# Changing a minibinder against an ASCH domain protein

The surface this binder covers, on an ASCH domain-containing protein from Actinomycetota, spans the target's N-terminus, neighboring strands and loops, and a helical patch. It mixes many arginines and lysines with nonpolar side chains.

Target sequence: MLFERRLRDGIADGTITATLRRWRRPQVVAGRTYRTGAGLVEVTAVDPVQPEELTQADARAAGFGSVDELLGHLHGPSDGHLYLLHFRRVAGPDPREALAADDGLDDAGVAAIDLRLARLDHASTRGPWTAAALRAIADHPGVRAADLAATLGRDVPSFKADVRKLKALGLTESLEVGYRLSPRGAAYLTHRP

Starting binder, 94 residues: SLFEKYAGISEETLDKIVDFGLILLAYDEDNPGQVDKEIVRILIIIIIIFLISNGAESFSLDDLESLDNLDDEELKDILEQAIDEYLAYEAANQ

Predicted complex (target, then binder):
């Protein structure tokens, strides 16, 4: 499910428990779990509603200060119907966070990372880059992305894009300034100095 | 339709589209207001159509019809979320 960034903290901590959607027909099923970018949620109800039925409590549960604000952020096809979705945060790790935290690499785990990094390197029009990027992040945690890119002779936008691909493999973490290796990334480099 | 146009895109082609989207987002951080929102909107559509075509249940085509009404910050947030979902999809299908 797509959510604005400003709602992510409330979804993650479970304080946001509703969303209003305009769909031609229901697009989610009560009792099922969905990815939100802020963790997994279980949909507990899919209620067809009219705008007049929405309450201040509904707006607050959705992360808005008023019903007018909630309706003002409503999207979807003009011939759609309104559905008030109720949901709860599912206990358990976000799969990406769990991957990054998993530093228990055996030989098969290291080989799997080797294959993914090799694919990234082969896809690059600039040639292999993953080893140099991982080493630079390991040696310079918390250094501004622009300064780190300069040490590698890289332009900043393409370097940031490439580091985001390493993050998706659970190897790096973004800080307020710069990057660090995740526990998984650090364990990987211990096996591959 | 846009769905018919983009539903058959290869994963290799989508990798390039996602890379371009990541570069645009990184460029916009240092150069606010210079990225064309029509480019951002079309990137969102392509990525989400690919994900739906490959079994993603967390996205709806009905949600794509409202992208014209979003401001620049909302569109960039949606693009970043779409890219994150593709990168998670790619990592899981090793």
């Amino acid at each position: 499910m797509l959510f604005e960034r400003r709602l992510r903290d409330g979804i993650a901590d479970g304080t946001i428990t509703a969303t209003l959607r305009r769909w031609r027909r229901p697009q989610v099923v009560a009792g099922r779990t969905y990815r939100t970018g802020a963790g997994l949620v279980e949909v507990t109800a899919v209620d067809p509603v009219q705008p007049e039925e929405l309450t201040q409590a509904d707006a607050r549960a959705a992360g808005f200060g008023s019903v007018d604000e909630l309706l003002g952020h409503l999207h979807g096809p003009s011939d759609g119907h309104l559905y008030l979705l109720h949901f709860r945060r599912v206990a358990g790790p976000d799969p990406r966070e769990a991957l990054a935290a998993d530093d228990g690499l055996d030989d098969a785990g290291v080989a799997a990372i080797d294959l993914r990094l090799a694919r990234l390197d082969h896809a690059s029009t600039r040639g292999p880059w993953t080893a140099a990027a991982l080493r630079a992040i390991a040696d310079h945690p918390g250094v501004r992305a622009a300064d780190l890119a300069a040490t590698l002779g890289r332009d900043v936008p393409s370097f940031k894009a490439d580091v985001r691909k390493l993050k998706a493999l659970g190897l790096t973490e973004s800080l307020e300034v710069g990057y660090r290796l995740s526990p998984r990334g650090a364990a990987y480099l211990t096996h591959r100095p | 339709s846009l769905f018919e146009k983009y539903a058959g895109i290869s994963e290799e082609t989508l990798d390039k589209i996602v890379d371009f989207g990541l570069i645009l987002l990184a460029y916009d951080e240092d150069n606010p207001g210079q990225v064309d929102k029509e480019i951002v909107r079309i990137l969102i559509i392509i990525i989400i159509i690919f994900l739906i075509s490959n079994g993603a249940e967390s996205f709806s085509l009905d949600d794509l019809e409202s992208l014209d009404n979003l401001d620049d910050e909302e569109l960039k947030d949606i693009l970043e979320q779409a890219i994150d979902e593709y990168l998670a999809y790619e990592a899981a299908n090793q």

Structures and outcomes here are all computed predictions, not measurements. Each trial alters the current lead, the best design so far, and is compared with it. Changes come in groups, so explanations are inferences.

## Trial 1: E65W+Q81Y+D84K

Binder E65 (helix 4) and D84 (helix 5) form salt bridges with target R24 and R164, while Q81 (helix 5) hydrogen-bonds to the backbone of target M1, F3 and T36. What happens with two aromatics and a lysine?

Result: The modelled interaction gets much weaker. No reliable pose emerges, so new contacts are unknown. Losing charge pairs and backbone bonds together is a plausible cause.

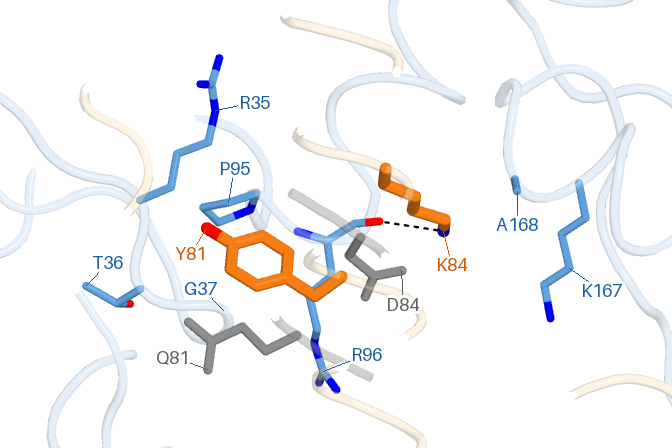
Q81Y and D84K near target R35, T36, G37 and R96, with old side chains gray, new ones orange and target residues blue. Only one of the repeated predictions is pictured each time, with dashes for its possible hydrogen bonds; a bond that most other predictions lack is treated as absent in the text.

## Trial 2: I23E+E57S+E65Q

Binder I23 (helix 2) grazes target P157, S158 and A161; loop residue E57 pairs with target R32, and E65 with R24. How does relocating negative charge fare?

Result: This is predicted to weaken binding greatly. E23 packs against target P157 and S158, but both salt bridges disappear, probably outweighing that gain.

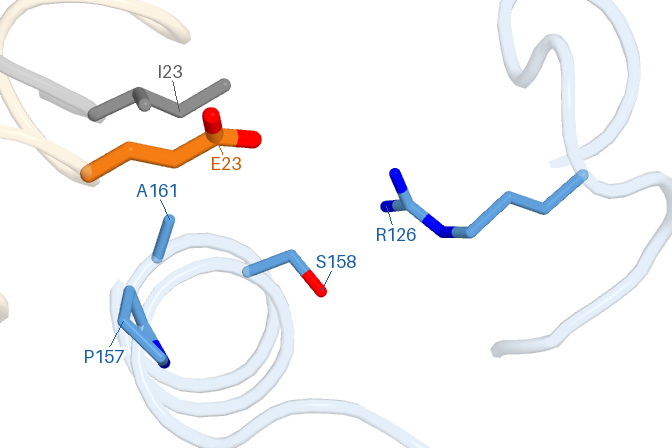
I23E beside target P157, S158 and A161.

## Trial 3: L22E+F59R+E65R

Binder L22 (helix 2) rests against target A161 and R164, loop residue F59 against L2, and E65 pairs with R24. What do these charged replacements do?

Result: Affinity is expected to fall sharply. The pose shifts. E22 keeps leucine's partners, but R59 sits against target R35 and R65 has no salt bridge, suggesting that arginines suit this positive surface poorly.

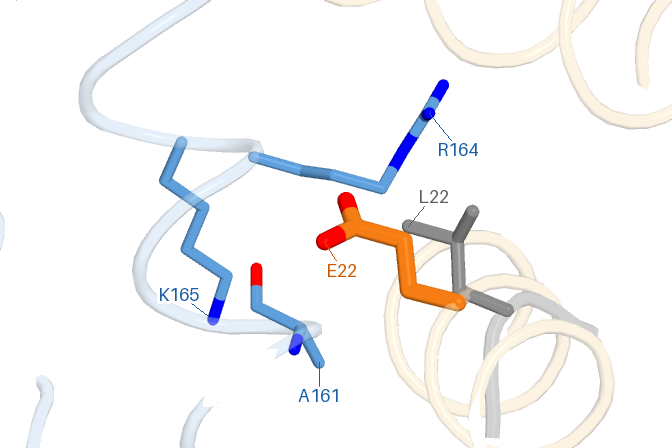
L22E beside target A161, R164 and K165.

## Trial 4: E57K+L87I+E90R

Binder E57 pairs with target R32. In helix 5, L87 contacts target A168 and E90 pairs with R116. What follows from two charge reversals and a leucine isomer?

Result: A far weaker interaction is modelled. I87 still meets target A168, whereas both salt bridges vanish, making the reversals the likelier cause.

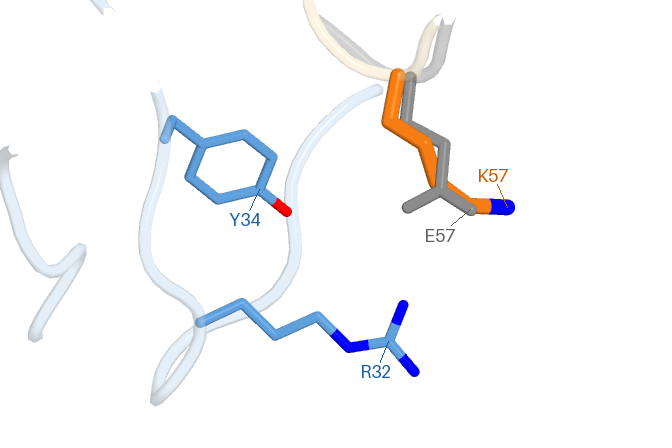
E57K near target R32 and Y34.

## Trial 5: L22F+E57M+E65D

Binder L22 touches target A161 and R164, while E57 and E65 pair with R32 and R24. How do a ring, a methionine and a shorter acid perform?

Result: They are expected to reduce affinity substantially. The pose moves, F22 lies against target R164, K165 and A168, and neither M57 nor D65 holds a contact. Aspartate may be too short at 65.

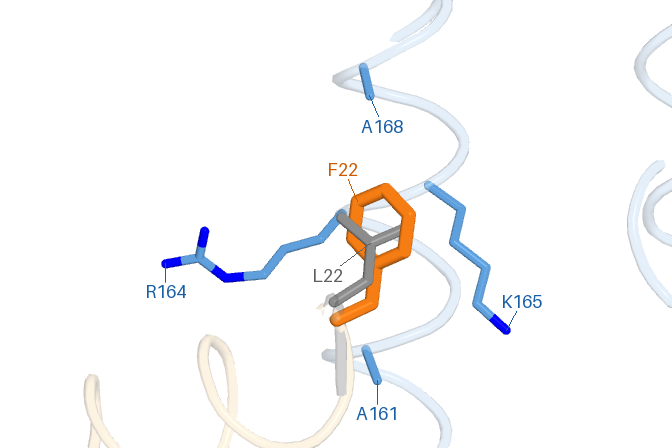
L22F near target A161, R164, K165 and A168, with the old binder overlaid on the new pose.

## Trial 6: S58D+D62E+L70F

Binder loop residue S58 bonds backbone to backbone with target M1. D62 (helix 4) contacts target W23 and P77 and pairs with R24; loop residue L70 touches H75. What do an added acid, a longer acid and a ring bring?

Result: The modelled interaction gets stronger, and this becomes the current lead. D58 keeps the backbone bond and engages target R35, E62 reaches Q27 but loses its salt bridge, and F70 packs against L2. The added contacts may explain the gain.

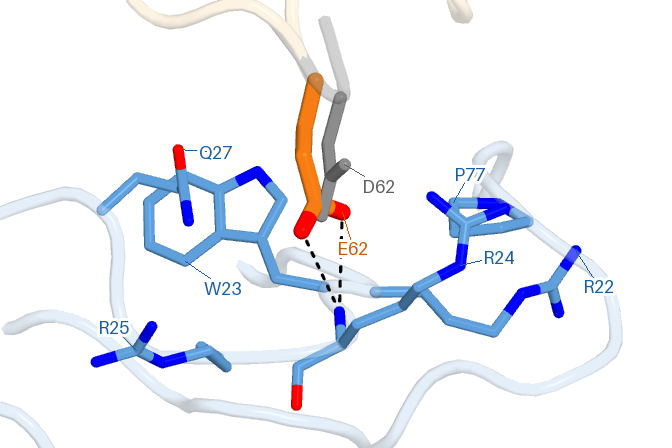
D62E among target W23, R24, Q27 and P77.

## Trial 7: S60K+E62I+E90Q

Binder loop residue S60 touches target Q27, E62 contacts W23, R24 and Q27, and E90 skims R116. What if two acids go and a lysine arrives?

Result: Predicted binding weakens severely. K60 has no stable partner, I62 only brushes target Q27, and Q90 stays peripheral. Binder D58 also loses target M1 and R35, suggesting disruption along the loop.

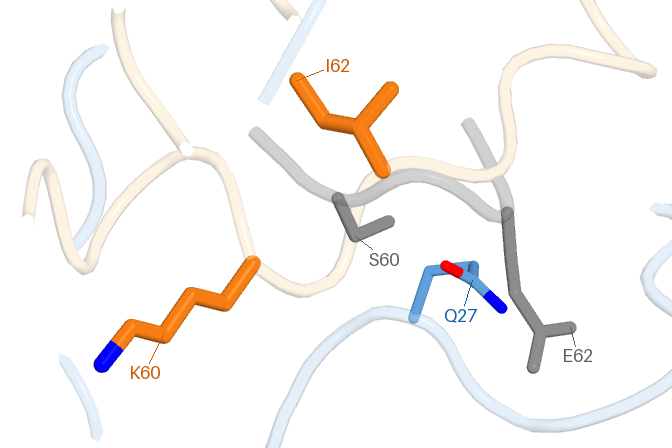
E62I and S60K near target Q27, with the old binder overlaid on the new pose.

## Trial 8: N69E+E74Q+Q81M

Binder N69 (helix 4) grazes target H75 and G76. E74 (helix 5) contacts target E4 and R5, and Q81 bonds to M1's backbone. Which way do these changes move affinity?

Result: They are expected to reduce it. E69 pairs with target R22, Q74 bonds to E4 and M81 packs against L2. Lost backbone bonds to target M1 and R5 may matter more.

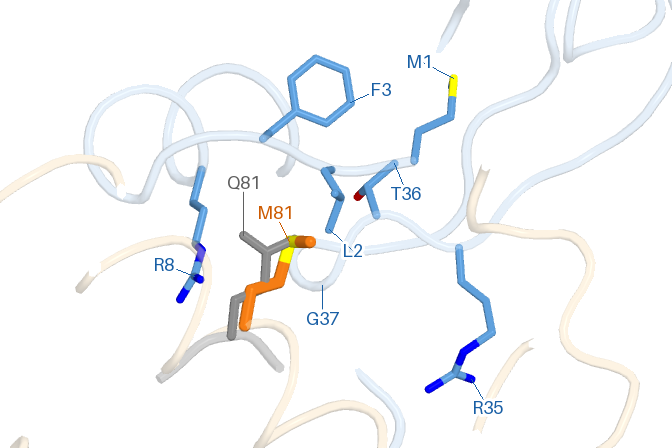
Q81M among target M1, L2, R35 and G37.

## Trial 9: N69K+E74D+A91F

Binder N69 lightly touches target H75 and G76, E74 contacts E4 and R5, and the backbone of A91 (helix 5) bonds to R116. What do a lysine, a shorter acid and a ring do?

Result: This combination is predicted to strengthen binding and becomes the current lead. F91 adds packing against target R116, A168 and L169, plausibly burying nonpolar surface. D74 retains the bond to target R5's backbone, while K69 makes little contact.

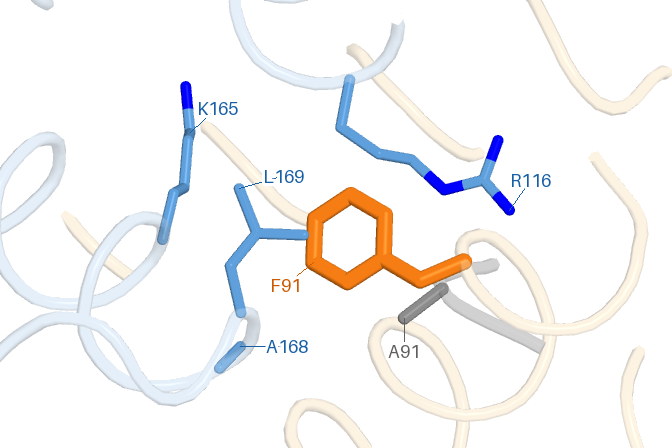
A91F beside target R116, A168 and L169.

## Trial 10: G21A+Q34E+V35I

Binder G21 (helix 2) and loop residues Q34 and V35 have no lasting target contacts. Does changing them matter?

Result: The modelled interaction is essentially unchanged, and the current lead stays. The replacements also make no lasting contacts, which probably explains the tolerance.

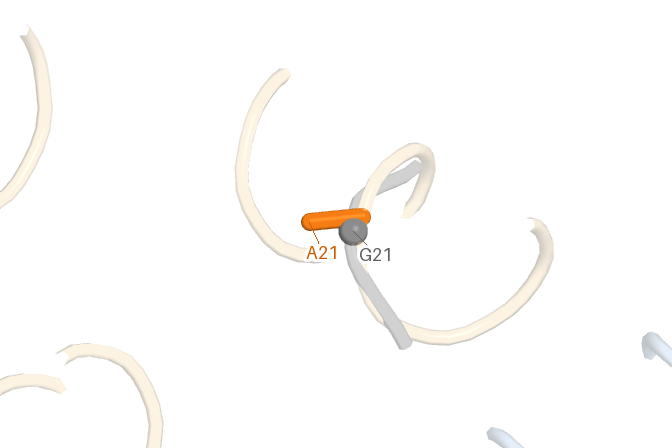
G21A, with no target residue close enough to draw.

## Trial 11: I23L+A26M+F59Y

In helix 2, binder I23 grazes target P157, S158 and A161, and A26 contacts P157 and K160. F59 rests against target L2. How do these uncharged replacements fare?

Result: Predicted binding weakens. L23 packs against target P157 and S158, M26 adds A161, and Y59 retains L2. These contacts do not explain the decline.

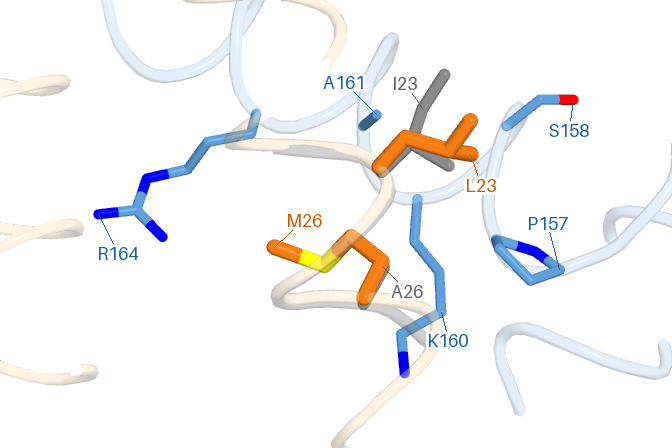
A26M and I23L beside target P157, S158, K160 and A161.

## Trial 12: D30F+D58I+Q81L

Binder D30 (helix 2) pairs with target K160, D58 engages M1 and R35, and Q81 hydrogen-bonds to M1 and R8. What happens when all three turn hydrophobic?

Result: A large drop in affinity is expected. F30 meets target V156, I58 meets R35 and L81 makes only glancing contact. Such packing apparently cannot replace the polar bonds.

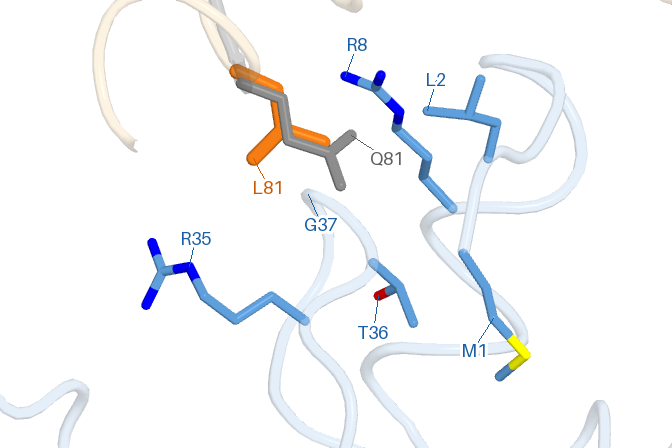
Q81L among target M1, L2, R8, R35 and G37.

## Trial 13: E57M+D74E+D84E

Binder E57 pairs with target R32, D74 contacts E4 and R5's backbone, and D84 pairs with R164. What comes of removing one acid and lengthening two?

Result: The modelled interaction becomes far weaker. M57 loses contact, E74 only skims target E4, and E84 switches to R96. Binder D58 turns from target M1 and R35 toward R32, perhaps filling E57's vacancy at a cost.

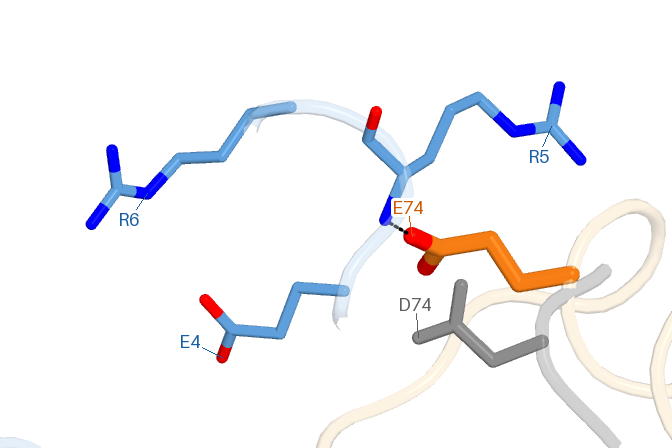
D74E near target E4, R5 and R6.

## Trial 14: L22E+E62D+A92E

Binder L22 contacts target A161, R164 and K165, and E62 contacts W23, R24, Q27 and P77. A92, near the binder's C-terminus, has no steady partner. What do these acids do?

Result: Predicted binding stays about level, so the current lead remains. E22 keeps target A161 and R164, D62 regains the R24 salt bridge, and E92 stays free. Positions 22 and 62 seem to tolerate these swaps, though effects could cancel.

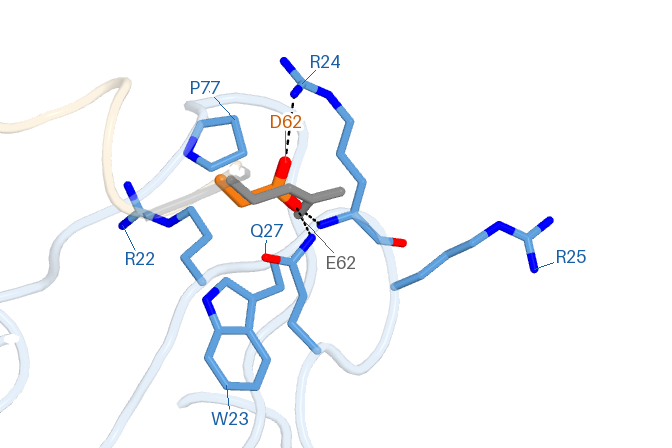
E62D among target W23, R24, Q27 and P77.

## Trial 15: E62R+S66K+D84N

Binder E62 bonds to target R24's backbone, S66 (helix 4) to G76's backbone, and D84 pairs with R164. How does a more positive binder fare?

Result: It is expected to have lower affinity. R62 approaches target R24 and K66 approaches R21, probably causing repulsion. N84 holds target R164 through a hydrogen bond instead of a salt bridge.

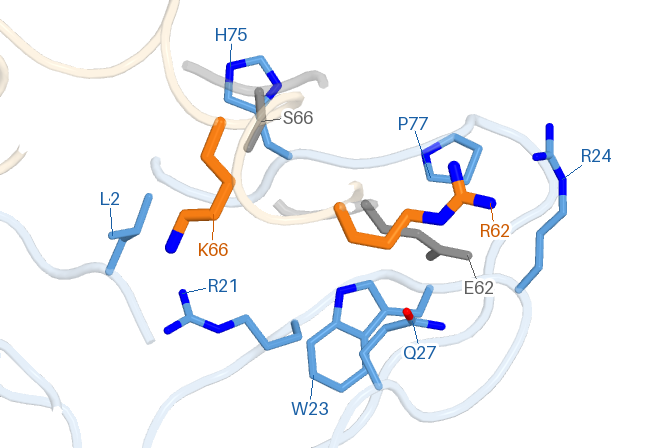
E62R and S66K near target R21, W23, R24 and H75.

## Trial 16: D19N+D63A+F70S

Binder D19 (helix 2) pairs with target K165 but lies near acidic D162. D63 (helix 4) bonds to target W23, and F70 contacts F3, E4 and H75. What do an amide and two smaller residues do?

Result: The modelled interaction gets weaker. N19 hydrogen-bonds to target K165, but A63 and S70 lose contact and the pose shifts, suggesting that the larger side chains help seat the binder.

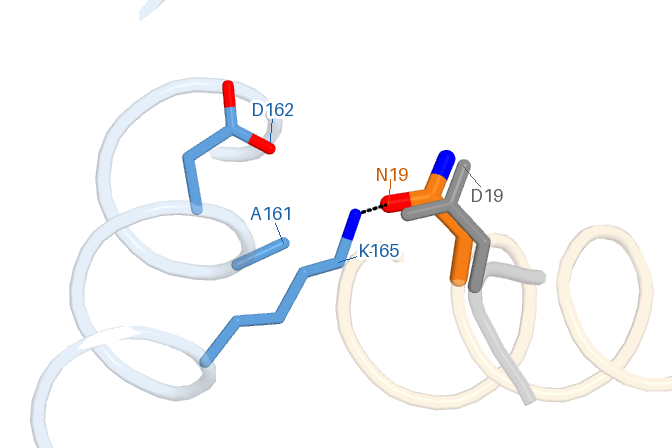
D19N beside target A161, D162 and K165.

## The overall best design

The design from trial 9 carries S58D+D62E+N69K+L70F+E74D+A91F. Its interface is confidently modelled, and it is predicted to bind more strongly than the starting binder.

Final sequence: SLFEKYAGISEETLDKIVDFGLILLAYDEDNPGQVDKEIVRILIIIIIIFLISNGAEDFSLEDLESLDKFDDEDLKDILEQAIDEYLAYEFANQ

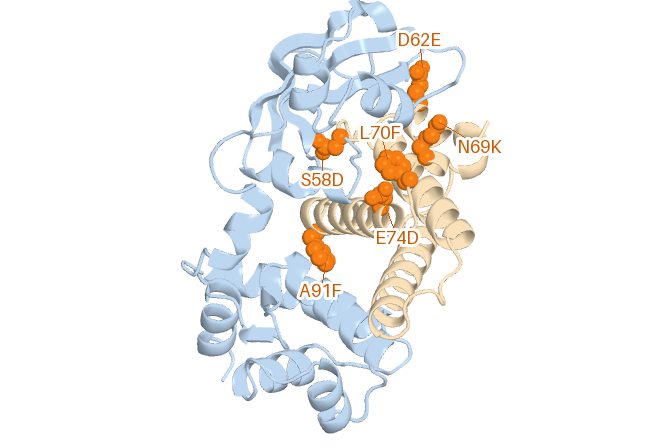
The final complex, with the target pale blue, the binder pale orange and changed side chains as orange spheres.

## What this target wants

The predictions favor acids facing the target's basic residues: binder E57 at target R32, D58 at R35, E65 at R24 and D84 at R164. Either acid appears acceptable at binder position 62. They also favor retaining hydrogen bonds from binder D63 to target W23, and from S66, D74 and Q81 to the target's backbone.

Nonpolar packing complements these bonds, with binder F59 against target L2, F70 against F3 and H75, and F91 against A168 and L169.

The predictions disfavor positive charge near the target's arginines, hydrophobic replacements for polar anchors, and assuming that acids of different length are always interchangeable. Because no change was tested alone, these preferences come from combinations.